Client: The target is a YbjN domain-containing protein from Caulobacteraceae.

Target sequence: MYGKKMASAAFALAILYSSVANAANVTSVRPESIVQALQNNGYKAKLEKTNDGEPLITTGVDGNNIIIVMTDCKNGKNCTTTEFVGVWDCSESVEKCRKAANQFNNQESPVHVLLSDGGKTATTYSYLLFDEVGISEELYIKNLTTFSHYNNEFSAAVSEK

Starting minibinder: DEEEARRIAEQMSRMTREEARAFMKELMRTSPRFRDEEFVADIAAALIKLARENGRDPSEAPAPALFPTRDGRPILAFQSIPGGGGNRRV

Predicted structure:
């Protein structure tokens, strides 16, 4: 009789602890959690919708425009695939952008480069996948700043010489 | 074509990035021409040229681009210029 009551109390405490731990996580399933993580860390964040109604977050990191594209969404929420994206004007630097993109795509880098419009536009990107549980705010910001570091290395590689 | 892109660029050159984004999103909603990657690139080129002519940092210009998506739907972004700084660079 006493053991059943003791077991029930221990179970209730474990449930409460788990609920508190989960409240701080960042996930694209809840785009507002990304906005909050950005704002808590001093980044501007504007949650918008694409013309197709999917969430999009615009921000700036280290002096560059960065957008966060969310896909695989249902009803504007529950998005499970995200990208950090930088978009670069290569119209006066097609050869240099092509060289830098090749360098990035042939090295161990979490950031890849896609060329479009005949090499006049470069898109730097990295993917981040989420489930409903998500990741800590600290880990999310580490992913963002890692992207921004390599995004700036791309800019520098295009500008060298 | 190029003259229309120049006129749009002149309007946008007086806008903040937030204003320019809203302006472009409304144009994309009301006219298929503003979903054309090449035409949007012409606007961006005109904005960068205007910034240079006026002694402004071209990296601060609200230069739009449509970048490709996995499902073929264009997403509006503002371009950065390689080697440009966001502030204090000349």
């Amino acid at each position: 009789m006493y053991g059943k009551k003791m077991a029930s109390a221990a179970f209730a405490l474990a449930i409460l602890y788990s609920s508190v731990a989960n409240a701080a996580n960042v996930t694209s399933v809840r785009p507002e959690s990304i906005v909050q993580a950005l704002q808590n860390n001093g980044y501007k964040a504007k949650l918008e919708k694409t013309n197709d109604g999917e969430p999009l977050i615009t921000t700036g990191v280290d002096g560059n425009n960065i957008i966060i594209v969310m896909t695989d969404c249902k009803n504007g929420k529950n998005c499970t695939t995200t990208e950090f994206v930088g978009v670069w004007d290569c119209s006066e630097s097609v050869e240099k952008c092509r060289k830098a993109a090749n360098q990035f795509n042939n090295q161990e880098s979490p950031v890849h480069v896609l060329l479009s419009d005949g090499g006049k536009t470069a898109t730097t990107y990295s993917y981040l996948l989420f489930d409903e549980v998500g990741i800590s705010e600290e880990l999310y910001i580490k992913n963002l700043t890692t992207f921004s570091h390599y995004n700036n290395e791309f800019s520098a590689a295009v500008s060298e010489k | 074509d190029e003259e229309e892109a120049r006129r749009i660029a002149e309007q946008m050159s007086r806008m903040t990035r937030e204003e320019a984004r809203a302006f472009m999103k409304e144009l994309m909603r009301t006219s298929p021409r503003f979903r054309d990657e090449e035409f949007v690139a012409d606007i961006a080129a005109a904005l960068i040229k205007l910034a240079r002519e006026n002694g402004r940092d071209p990296s601060e210009a609200p230069a739009p681009a449509l970048f490709p998506t996995r499902d073929g739907r264009p997403i509006l972004a503002f371009q950065s210029i390689p080697g440009g700084g966001g502030n204090r660079r000349v």

Consultant: All structures and binding effects discussed here are computed, not measured.

Client: Suppose we change binder Ser80 to Trp. Would it become a poorer binder?

Consultant: Yes, a poorer one is predicted, so Ser80 stays. This loop residue pairs its backbone with target Val87 and Asp89, hydrogen-bonds to the backbone of target Asn65 and rests against target Trp88. With tryptophan, no reliable binding arrangement emerges; the rigid double ring may not fit so close to the target's strands.

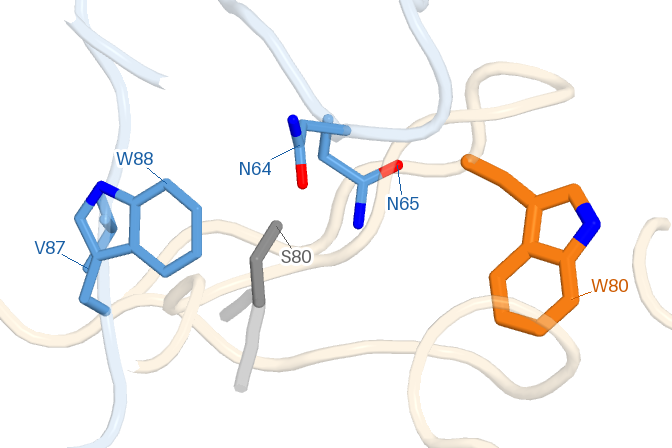
Ser80 to Trp on the earlier pose, with the old side chain gray, the new one orange, and target Asn64, Asn65, Val87 and Trp88 blue. Here and below, any dashes link polar atoms that lie close in one sampled model; only those that persist from model to model count as bonds in the text.

Client: Is the binder improved by Arg17 to Tyr, Lys25 to Asn and Gly83 to Gln?

Consultant: It appears not; predicted binding hardly changes, and the edits are dropped. Position 17 only brushes target Asn65 either way. Asn25 gives up lysine's salt bridge to target Glu48 and hydrogen bond to target Lys49. Position 83 still bonds to target Ser155 and Ser159 through its backbone, which may explain why it tolerates a side chain.

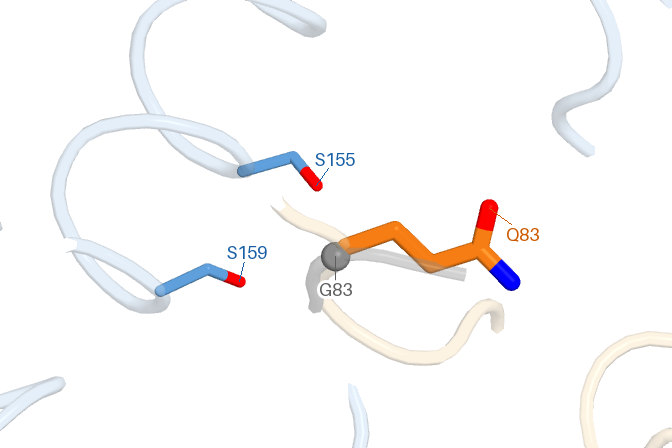
Gly83 to Gln, with target Ser155 and Ser159.

Client: Would Lys25 to Glu and Pro68 to Ala likely compromise the binder's hold?

Consultant: Unlikely; the modelled hold stays about the same, and neither is kept. Glu25, in the second helix, lies against target Asn51 instead of pairing with target Glu48. The binder shifts and its Arg17 takes up that salt bridge, perhaps compensating. Position 68 remains peripheral.

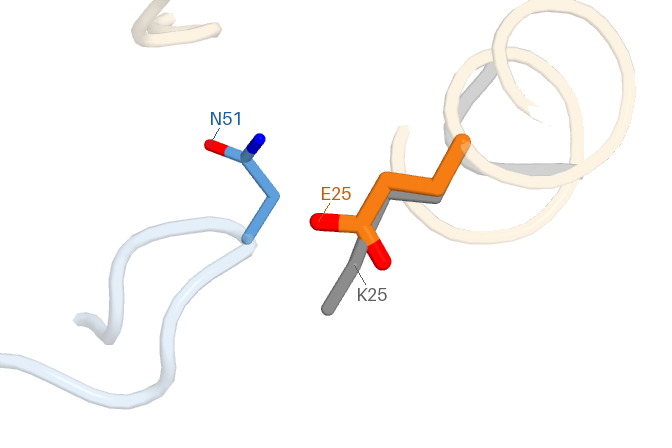
Lys25 to Glu near target Asn51, with the old binder laid onto the new pose.

Client: Do Met28 to Ser and Gln79 to Ile make this a better binder?

Consultant: No, a worse one by prediction, so both are set aside. Binder Met28 ordinarily touches target Asn51, while binder Gln79 lies against target Val87 and Asp89, hydrogen-bonding to the latter's backbone. Serine has less reach and isoleucine lacks a polar tip, but the candidate cannot be placed confidently, and either edit could be responsible.

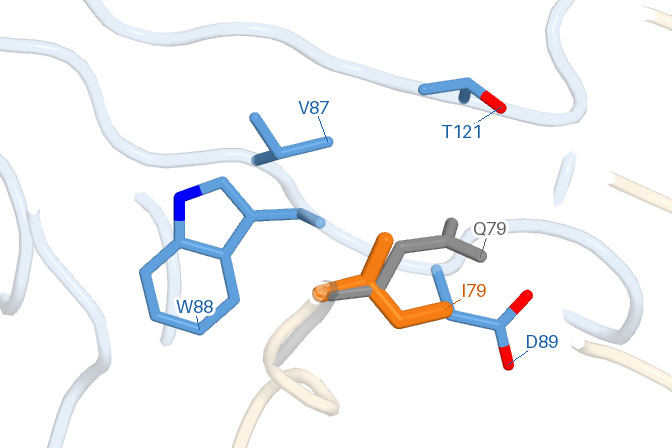
Gln79 to Ile, with target Val87, Trp88, Asp89 and Thr121.

Client: Do Arg21 to His, Met28 to His and Pro82 to Trp give better affinity than the best design so far has?

Consultant: No, far poorer predicted affinity, with no dependable pose, so the starting design stands. Histidine probably cannot replace the salt bridge from binder Arg21 to target Glu48, and tryptophan may crowd the spot where compact Pro82 meets target Trp88 and Val158. Met28's contact with target Asn51 is also at stake, so the blame cannot be divided.

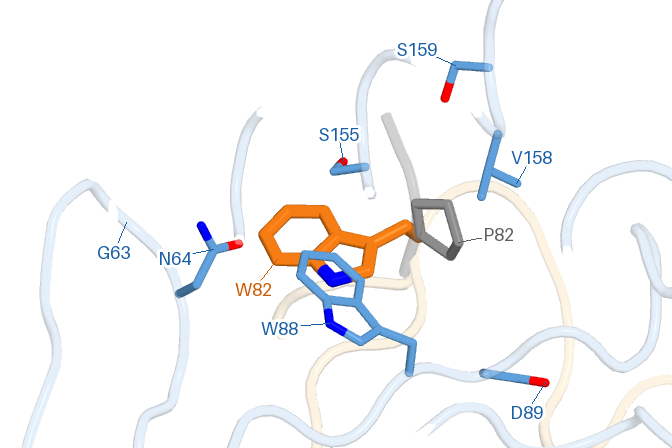
Pro82 to Trp on the earlier pose, with target residues including Trp88, Ser155 and Val158.

Client: Suppose the binder carried Gln79 to His and Gly86 to Leu. Would it bind more poorly?

Consultant: Yes, more poorly in the predictions, and neither is adopted. The candidate's placement is uncertain. Binder Gly86 only grazes target Gly63, so disturbing Gln79's contacts with target Val87 and Asp89 is a plausible cause, though losing glycine's flexibility could matter too.

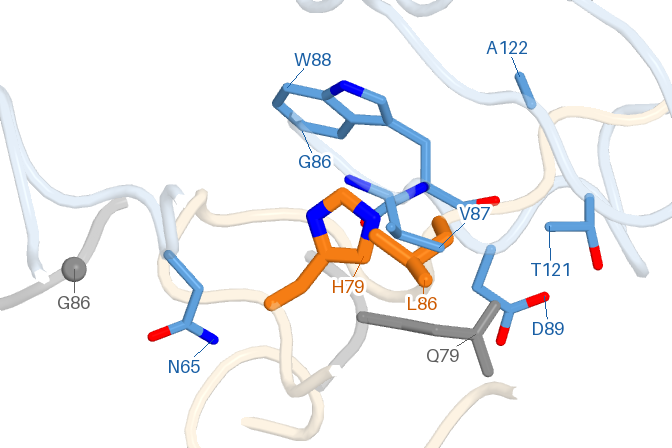
Gln79 to His and Gly86 to Leu on the earlier pose, with target residues including Val87, Trp88 and Asp89.

Client: Is the binder improved by Ala41 to Glu and Phe78 to Leu?

Consultant: It appears not; computed binding worsens greatly, no convincing complex forms, and both are discarded. Neither original residue makes much contact, so the contacts don't explain this. Glutamate in the third helix might repel target Asp117, or Phe78 might support the binder's own second strand.

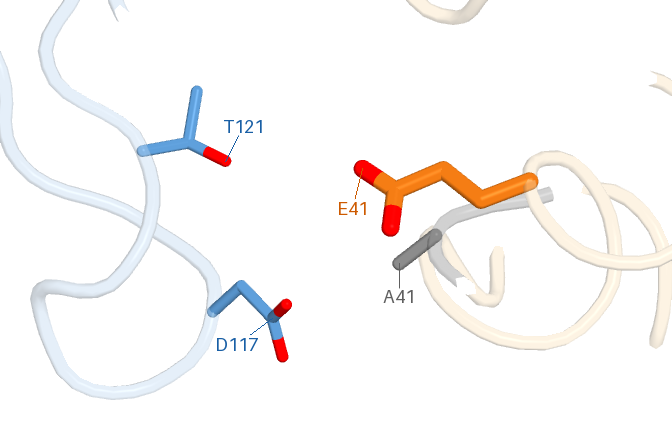
Ala41 to Glu, with target Asp117 and Thr121.

Client: Would Ile75 to Phe and Phe78 to His likely compromise the hold?

Consultant: Yes, a severe loss is expected, so neither stays. Ile75, in the binder's second strand, sits on a hydrophobic patch formed by target Leu56 and Val69. Phenylalanine may be too bulky there, or polar histidine may unsettle the strand. Without a trustworthy pose, both remain guesses.

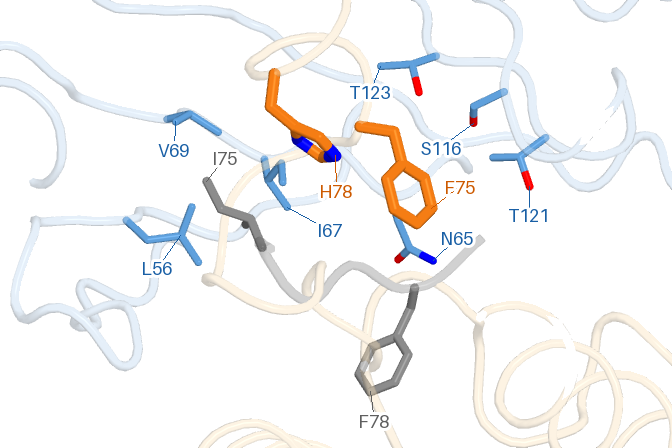
Ile75 to Phe and Phe78 to His on the earlier pose, with target residues including Leu56, Asn65 and Val69.

Client: Does Pro68 to Arg make this a better binder?

Consultant: No, it's predicted to be about the same, so proline stays. Arginine loses this loop position's faint contact with target Leu114 and Ser116 and finds no lasting partner. A salt bridge appears between binder Asp42 and target Lys120, without evident benefit.

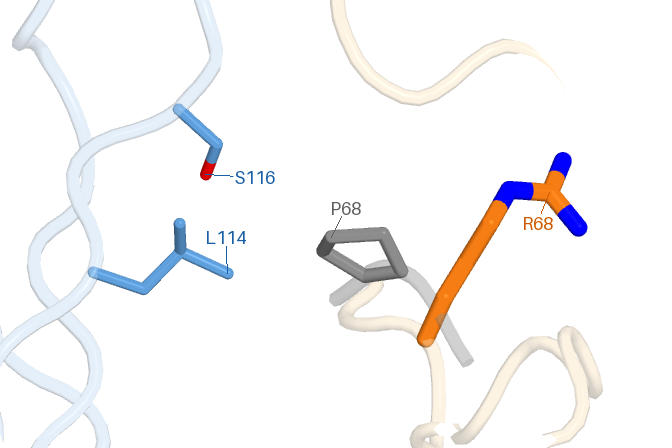
Pro68 to Arg, with target Leu114 and Ser116.

Client: Does Ser80 to Gln give better affinity than the best design so far has?

Consultant: Yes, better predicted affinity, and this becomes the best design so far. Gln80 keeps serine's hydrogen bonds and contact with target Trp88, and adds packing against target Asn65. A flexible polar chain seems to fit where tryptophan's ring may not. Elsewhere, the backbones of binder Pro74 and Leu76 bond to target Asn51 and binder Arg35 pairs with target Asp52, while binder Lys25 loses its salt bridge and Ile75 its packing.

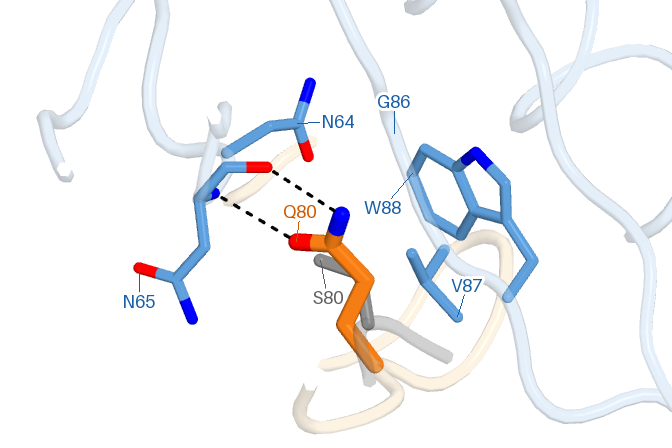
Ser80 to Gln, with target residues including Asn64, Asn65 and Trp88.

Client: Suppose we add Lys25 to Gln, Phe67 to Ile and Arg89 to Asp. Would that binder become poorer?

Consultant: No, a far better one is predicted, and all three carry forward. Gln25 preserves the contacts with target Lys49 and Asn51. In the binder's first strand, Ile67 keeps only target Val87, where phenylalanine also reaches Val85 and Thr123. Binder position 89 has no stable partner before or after. These contacts don't explain so large a gain; isoleucine's preference for strands may help, but no edit is isolated.

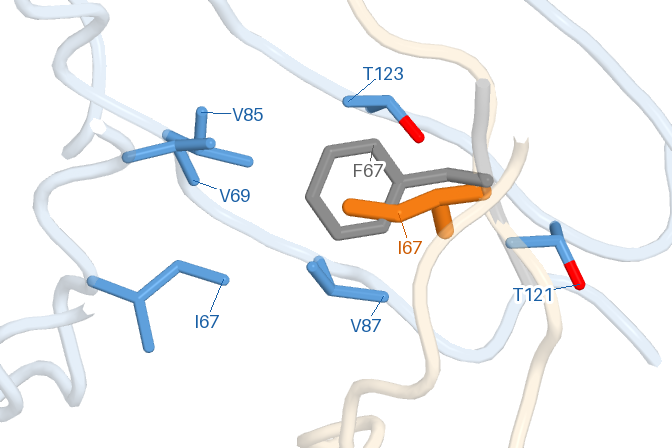
Phe67 to Ile, with target residues including Val85, Val87 and Thr123.

Client: Is this binder improved by Pro74 to Leu and Gly86 to Ala?

Consultant: It appears not; modelled binding is essentially unchanged, and both are left out. Loop position 74 bonds to target Asn51 through its backbone, which leucine does too. Binder Ala86 merely skims target Gly63.

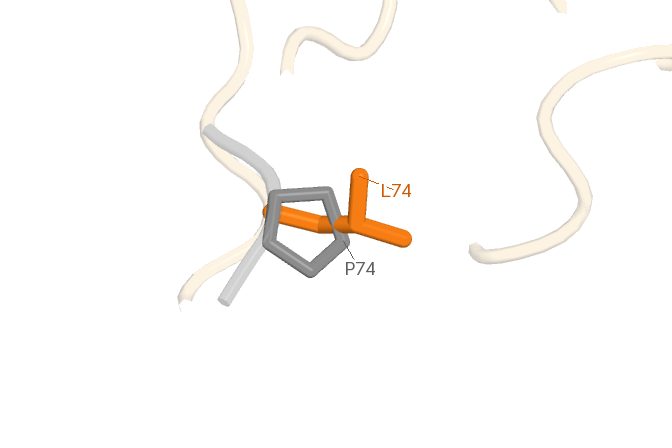
Pro74 to Leu, with no target residue close enough to draw.

Client: Would Arg88 to Ala likely compromise the binder's hold?

Consultant: Unlikely; the predicted hold stays level, so Arg88 remains. This arginine in the binder's tail has no consistent partner. Alanine settles against target Gly63 and Asn64, but so small a contact apparently adds little.

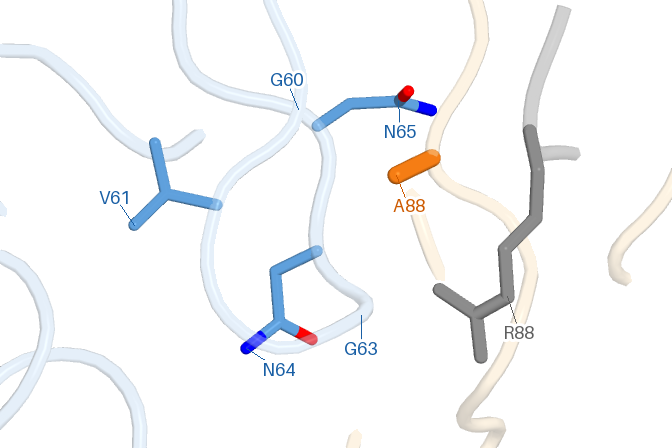
Arg88 to Ala, with target residues including Gly63 and Asn64.

Client: Does Asp71 to Asn make this a better binder?

Consultant: No, it's computed to be much the same, and it isn't retained. Neutral asparagine removes the binder loop's like-charge approach to target Glu54 and Asp72, but loosens its contact with target Thr71. The effects may cancel, or water may already screen the repulsion.

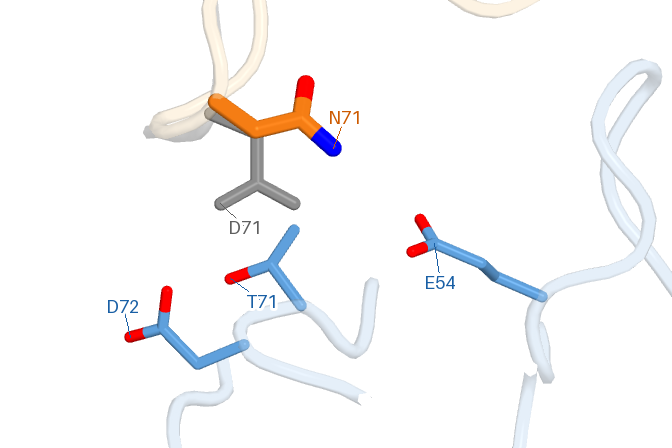
Asp71 to Asn, with target Glu54, Thr71 and Asp72.

Client: Do Glu37 to Val, Leu76 to Phe and Pro82 to Asn give better affinity than the best design so far has?

Consultant: No, much poorer expected affinity, with no credible pose, so all are rejected. Valine cannot make Glu37's side-chain hydrogen bond to the backbone of target Asp117. Polar asparagine may suit target Trp88 and Val158 less than proline does, and phenylalanine could disturb Leu76's backbone bond to target Asn51. Any of these could contribute.

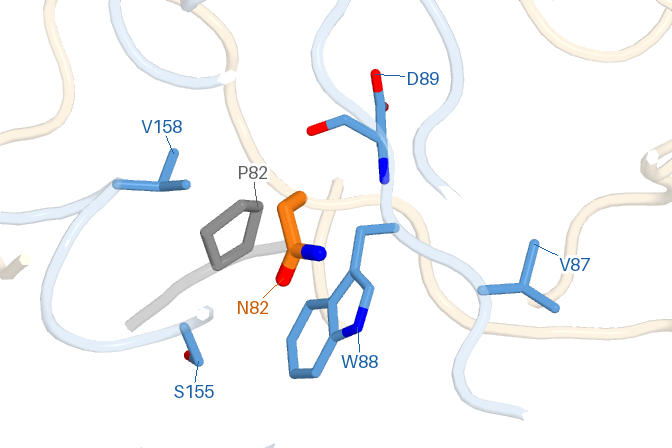
Pro82 to Asn on the earlier pose, with target residues including Trp88 and Val158.

Client: Suppose Ala41 to Gly and Ala63 to Leu were present. Would this become a poorer binder?

Consultant: No, a better one is predicted, and both are kept. Gly41, like alanine, scarcely reaches target Asp117, while Leu63 gives its loop a light touch on target Asp89. Binder Gln79 gains packing against target Trp88 and a hydrogen bond to target Asp89, so the benefit may be indirect, and could come from either edit.

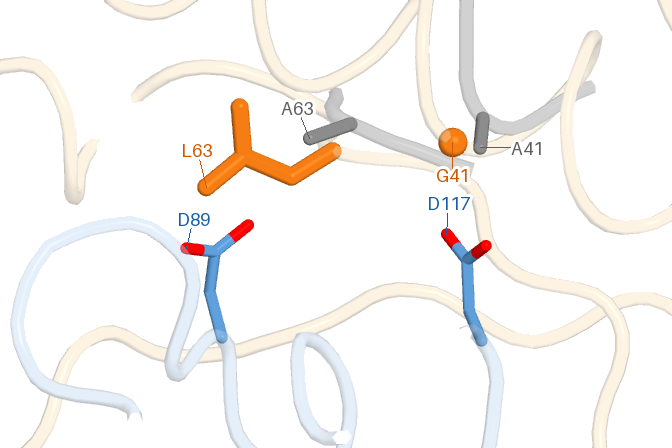
Ala41 to Gly and Ala63 to Leu, with target Asp89 and Asp117.

Client: Which candidate ranks best overall?

Consultant: The one combining Lys25 to Gln, Ala41 to Gly, Ala63 to Leu, Phe67 to Ile, Ser80 to Gln and Arg89 to Asp. It is predicted to bind far better than the start, with a confidently modelled interface.

Its sequence: DEEEARRIAEQMSRMTREEARAFMQELMRTSPRFRDEEFVGDIAAALIKLARENGRDPSEAPLPALIPTRDGRPILAFQQIPGGGGNRDV

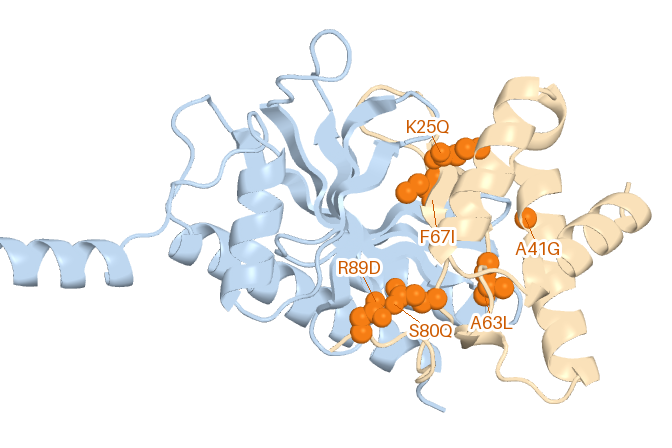
The whole final complex, with the target pale blue, the binder pale orange and side chains that differ from the start as orange spheres.

Client: What does this target want from a binder?

Consultant: The predictions favor a loop running along target Val87, Trp88 and Asp89. Binder Gln80 supplies backbone pairing and a flexible polar side chain, and is the only gain traced to a single edit. Beside it, Gln79 offers hydrogen bonds and Pro82 a compact nonpolar surface. On the binder's strands, modest hydrophobic residues, Ile67, Ile75 and Ala77, cover target Val87 and Val69.

Around this core, binder Glu18, Arg21, Arg52 and Asp89 pair with target Lys46, Glu48, Glu92 and Lys44, respectively, and binder Arg70 and Arg73 meet further acidic residues. Binder positions 25, 68, 71, 74, 83 and 88 tolerate the substitutions tried.

The predictions argue against tryptophan at binder position 80. They also counsel caution in replacing Phe78, Gln79 or Pro82, though that evidence comes only from combined edits.